# Tuning a minibinder against a bacterial peroxidase

The target is a bacterial peroxidase, possibly a single domain of it: MESHAEFLRRVTLNDELVRALQDDYRSAPISDENRVMLDYVVKITKDATRVSQQDHAHLRAAGFDDRGILQITLIASWFNYINRVADALGVGRD

The starting minibinder is: MIEILLKILKASPKEKEKLLSEFIDMSLKELFADIKEVDRLSGIEFDPEEVKEIMEIFADIYAALGGRYSELMKEAIKRLKEQQ

Predicted starting complex, target first:
Amino acid sequence: MESHAEFLRRVTLNDELVRALQDDYRSAPISDENRVMLDYVVKITKDATRVSQQDHAHLRAAGFDDRGILQITLIASWFNYINRVADALGVGRD
Amino acid sequence: MIEILLKILKASPKEKEKLLSEFIDMSLKELFADIKEVDRLSGIEFDPEEVKEIMEIFADIYAALGGRYSELMKEAIKRLKEQQ
Repeated sequence: MESHAEFLRRVTLNDELVRALQDDYRSAPISDENRVMLDYVVKITKDATRVSQQDHAHLRAAGFDDRGILQITLIASWFNYINRVADALGVGRD
Repeated sequence: MIEILLKILKASPKEKEKLLSEFIDMSLKELFADIKEVDRLSGIEFDPEEVKEIMEIFADIYAALGGRYSELMKEAIKRLKEQQ
């Protein structure tokens, strides 16, 4: 169904996604949907204060509805939350 | 969840990672409850297996961005029992 357009789940694309994130992913051969989603996830991770309604507009143009945007936001933020809590409490460094 | 965080704060280095794994398990259950609520408000039936698949992809993305603890988080995702 059309709702699956929000989900990133491609083994081959996943490998290219990982490699692209280590370099300049904006020039990598990934779908527009994946690039827009990655832009958003990277922004949440690196500088969430730069997130705006324009970012949400880009996600909508790529086919993500409100549910998809919230799902991506909550999941990406959860990984960041765990890392910040662990780092702040000295896990792996003490 | 706060009890675990207090334990991590006071723990020796050897114990911190095990306690982090317990915190991750508890926090993940809360995340799934939140996602289930997003689905309910959107008129979508919650599919925990689909969400687990998405999260495993995100764990790889997060690791590629320089994130830490991706293996602990992936193991927690695999351990997660479906919530209804």

Every structure and effect described here is a computed prediction, not a measurement.

## Design 1

Together, L31F, E50Q, L65M and R68E leave predicted affinity about the same and are not kept. In helix 2, F31 adds target I75 to its contacts, but binder I35 loses it. M65 only grazes target V42, where leucine sat snugly. Reversing the charge at position 68 trades a salt bridge with target D87 for one with target R93, so gains and losses may cancel.

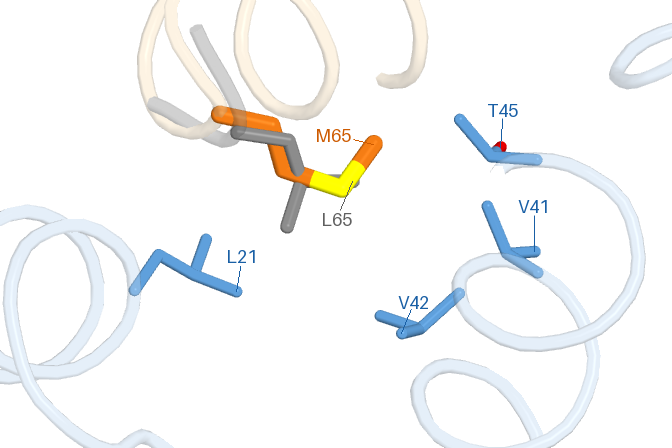
L65M near target V41, V42 and T45, with the old side chain gray, the new one orange and target residues blue. Dashes in these pictures mark polar contacts in a single prediction; the discussion ignores those that don't recur across predictions.

## Design 2

M1I, I24V, L31F and D34Y give a poorer predicted binder than the start. V24 still meets target W78 and I82, while positions 1 and 34 lose their faint contacts. F31 again reaches target I75, but binder I35 and V38 lose packing, suggesting that the added bulk unsettles helix 2.

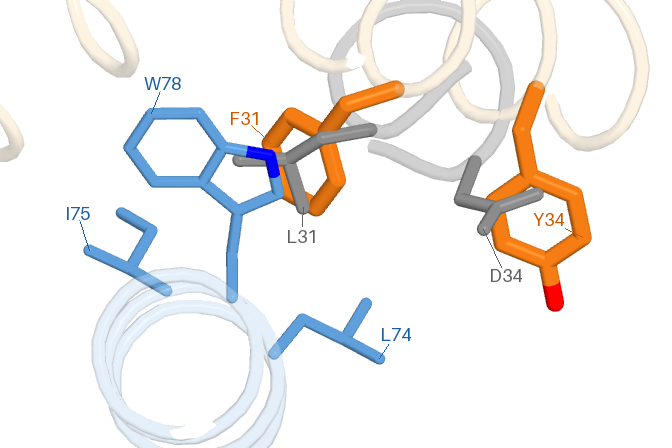
L31F and D34Y beside target L74, I75 and W78.

## Design 3

With L31V, E56D and Y62M, predicted affinity is essentially unchanged, so the starting design stays. V31 retains target L74 and W78, and position 56 has no steady partner. In helix 3, M62 keeps target F79 but gives up N80 and N83, hinting that the tyrosine and its hydrogen bond are dispensable.

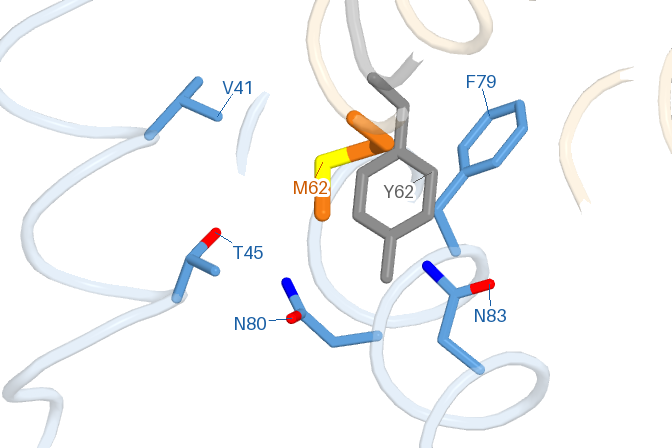
Y62M with target F79, N80 and N83.

## Design 4

P13G, I35L, E50W and K81R are expected to enhance affinity, and all four carry forward in the best design so far. Glycine offers the flexibility and amide hydrogen that proline lacks, and loop residue G13 forms a backbone hydrogen bond with target D94. L35 spans target Q71, L74 and I75, whereas isoleucine packed against I75 alone. W50 rests on target A5, and R81 makes no steady contact. Any of the first three could plausibly contribute.

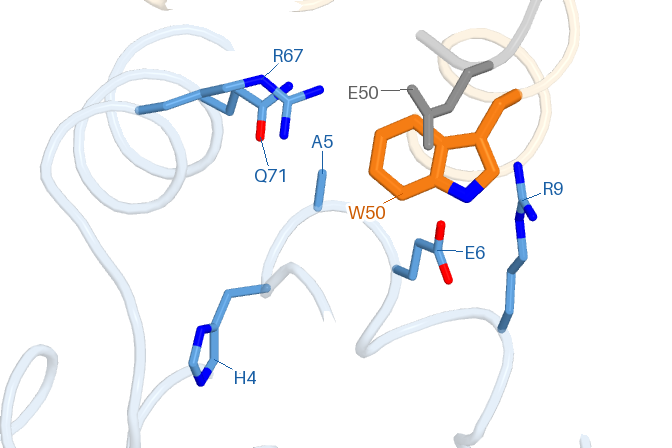
E50W near target H4, A5 and R67.

## Design 5

L65V, M73N and I77Y are predicted to destabilize the complex relative to design 4. The shorter V65 no longer reaches target V42 and T45. In helix 4, N73 loses target I82 and puts a polar amide against target W78 and F79, while Y77 finds no steady partner. Reduced hydrophobic packing is a likely cause.

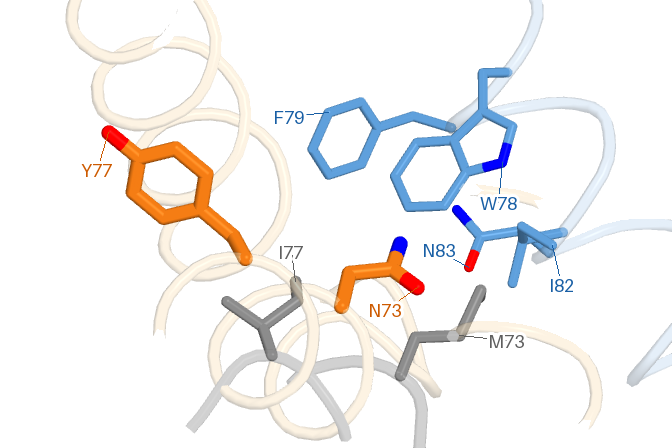
M73N and I77Y with target W78, F79 and I82.

## Design 6

L28Y, L35A and D60H make a far poorer predicted binder. Y28 stays against target W78, and H60 exchanges target N14 for V18 and Q22. Alanine is too short to keep the leucine's contacts with target Q71, L74 and I75, making L35A the leading suspect, although it is not tested alone.

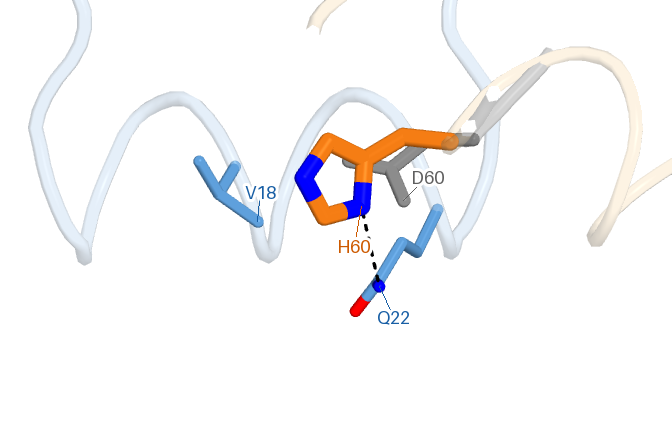
D60H near target V18 and Q22, with the old binder laid onto the new pose.

## Design 7

Combining D34Y, D39Q, I44W and D60N is expected to reduce affinity. Target R67 loses two partners: neutral Q39 cannot form the aspartate's salt bridge, and W44 lies against target S3 and A5 instead. N60 drops a hydrogen bond to target N14, while Y34 merely brushes target L74. The new contacts apparently fail to cover these losses.

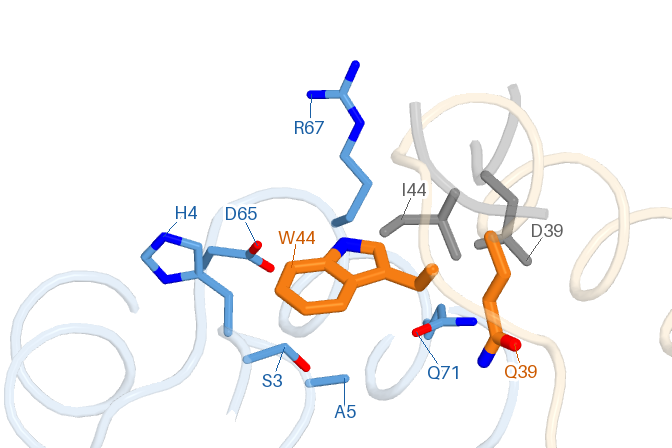
I44W and D39Q among target S3, A5, R67 and Q71.

## Design 8

I44V, W50Y, Y62Q and M73Y have little net effect on predicted affinity, and design 4 remains the best design so far. V44 retains target R67, and Y50 switches from target A5 to L8. Q62 loses target N80, but Y73 adds hydrogen bonds to target N83, perhaps compensating. Unlike asparagine, tyrosine at position 73 preserves packing with target I82.

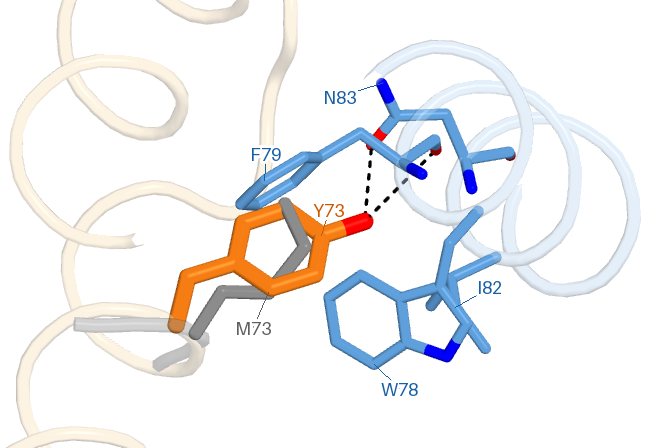
M73Y against target W78, F79, I82 and N83.

## Design 9

F58M, Y62G, A64V and R68K yield a comparable predicted binder and are set aside. The pose shifts, and V64 moves from target L21 to Y25 and L38. Of the phenylalanine's broad hydrophobic contacts, M58 keeps only target I75, and G62 hardly meets target F79. K68 loses the salt bridge to target D87 and sits near the similarly charged target R93. The contacts do not readily explain why so many losses are tolerated.

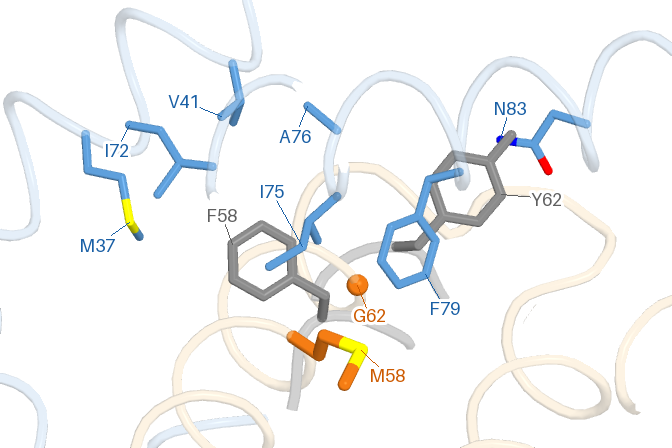
F58M and Y62G with target V41, I72, I75, A76 and F79.

## Design 10

Affinity is predicted to fall with L9F, E17L, I24Y and I54L. F9 keeps target L89, L17 settles against target V91, and L54 trades target L8 for F7 and I75. However, both Y24 and binder M73 lose target W78. Leaving that large aromatic ring less covered may outweigh the gains.

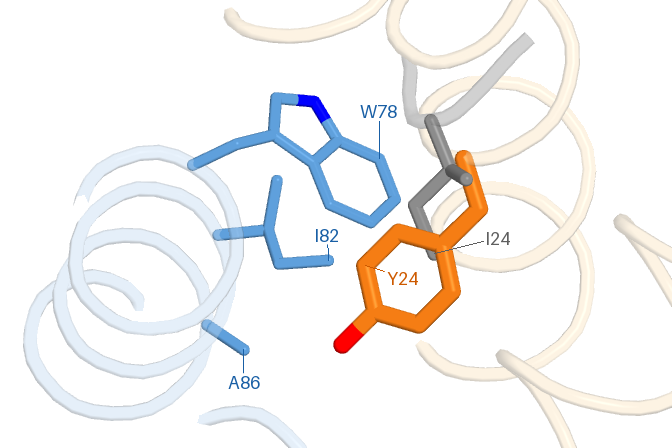
I24Y beside target W78, I82 and A86.

## Design 11

D60L, Y62G and A64V are predicted to stabilize the complex, and they join the mutations of design 4 in the best design so far. The pose shifts. Where aspartate hydrogen-bonded to target N14, L60 lies against target N34 and M37. V64 again leaves target L21 for Y25 and L38, and G62 just skims target F79.

Removing the tyrosine may let helix 3 resettle with its nonpolar side chains on this patch. Design 9 shares Y62G and A64V without a gain, which points toward L60, but its F58M and R68K cloud the comparison.

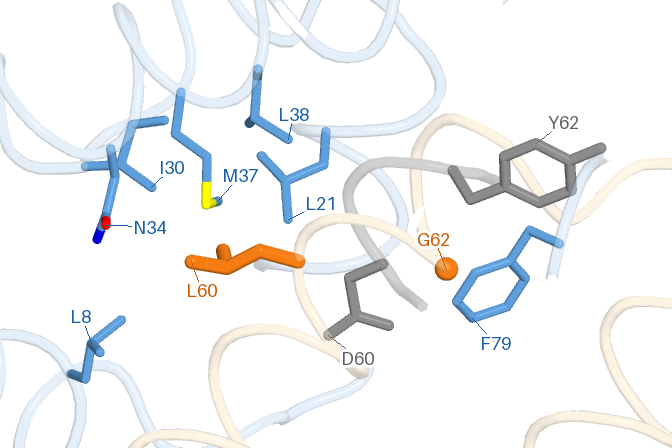
D60L and Y62G near target N34, M37, L38 and F79, with the old binder laid onto the new pose.

## Design 12

L31A, P48E, Y69H and K74L produce a poorer predicted binder than design 11. The small A31 loses target L74. In the loop after helix 3, H69 keeps a hydrogen bond to target D87 but lacks the tyrosine's bonds to the backbone of target D87 and V91. E48 and L74 of the binder make little or no contact, so positions 31 and 69 seem the likelier causes.

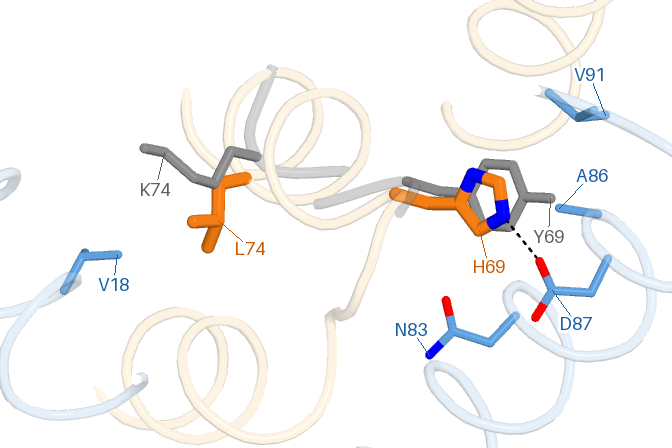
Y69H and K74L with target V18, A86, D87 and V91.

## Design 13

Predicted affinity holds steady with F58M, M73F and K74R, which are not carried forward. M58 keeps target I75 but loses W78 and F79. F73 preserves the methionine's contacts and adds target N83, while R74 gains a salt bridge with target D15. Gains on helix 4 may balance losses on helix 3.

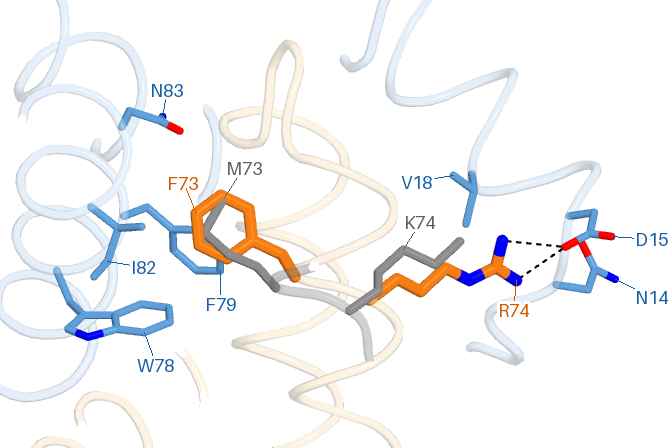
M73F and K74R near target D15, V18, W78, F79 and N83.

## Design 14

G13P, L35I and L60D, all returns to starting residues, are expected to reduce affinity sharply. P13 loses the backbone hydrogen bond to target D94, and I35 lets go of target L74. As the pose shifts, D60 leaves target N34 and M37, bringing its charge beside the nonpolar target V18 and L21. This supports G13, L35 and L60 as a group without ranking them.

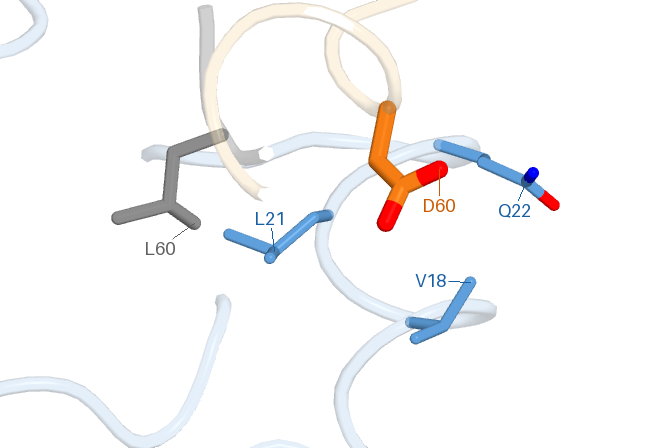
L60D near target V18, L21 and Q22, with the old binder laid onto the new pose.

## Design 15

S27Y, E53L and Y69I are predicted to destabilize the complex greatly. Y27 replaces a hydrogen bond to target W78 with packing against W78 and Y81, and L53 rests on target A5 and L8. I69 touches target I82 and A86 but, lacking tyrosine's reach and hydroxyl, loses the hydrogen bonds to target D87 and V91. Extra packing seems a poor substitute for these polar contacts.

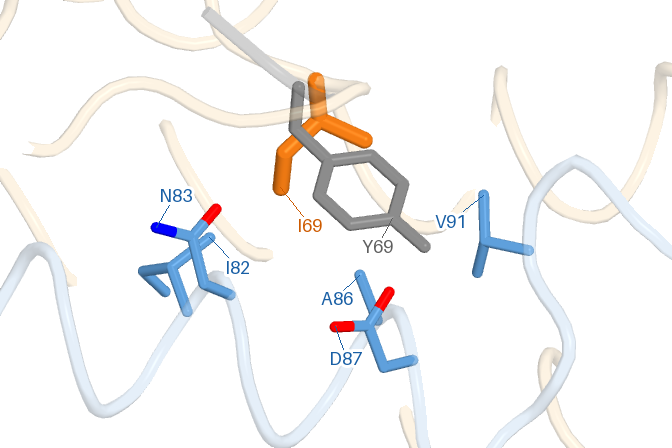
Y69I among target I82, A86, D87 and V91.

## Design 16

L5V, I8F, E17D and Y69I also give a far poorer predicted binder. In helix 1, V5 retreats from target L89 while F8 adds target V91. D17 stays marginal, and binder G13 loses its bond to target D94. I69 sheds the same hydrogen bonds as before. Two large drops sharing Y69I implicate it, though neither isolates it.

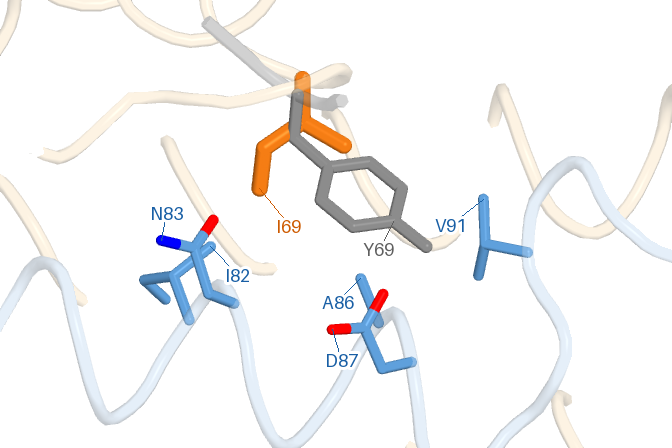
Y69I with target N83, A86, D87 and V91.

## What the predictions favor

Design 11 is the best overall and a far better predicted binder than the start. It carries P13G, I35L, E50W, D60L, Y62G, A64V and K81R.

Its sequence is: MIEILLKILKASGKEKEKLLSEFIDMSLKELFADLKEVDRLSGIEFDPEWVKEIMEIFALIGAVLGGRYSELMKEAIKRLREQQ

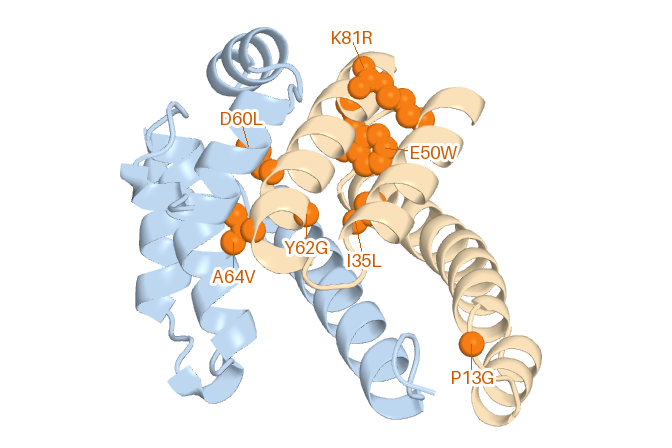
The final complex, with the target pale blue, the binder pale orange and side chains that differ from the start as orange spheres.

The predictions favor hydrophobic cover over target L74, I75, W78, F79 and I82, supplied by binder I24, L28, L31, L35, F58, I61, L65 and M73. Position 73 appears to accept aromatic rings, and position 58 methionine. On helix 3, nonpolar L60 and V64 with a small G62 are favored as a set, reaching target M37, Y25 and L38.

Around this core, the favored polar contacts come from tyrosine at binder position 69, bonded to target D87 and V91, glycine at 13, bonded to target D94, and aspartate at 39, paired with target R67.

Because mutations come in groups, individual roles remain inferences. The poorer predicted binders nonetheless argue against replacing Y69, trimming L31 or L35 to alanine, and restoring aspartate at 60. They also caution against valine at 65, asparagine at 73, and changes that pull the binder away from target W78 or R67.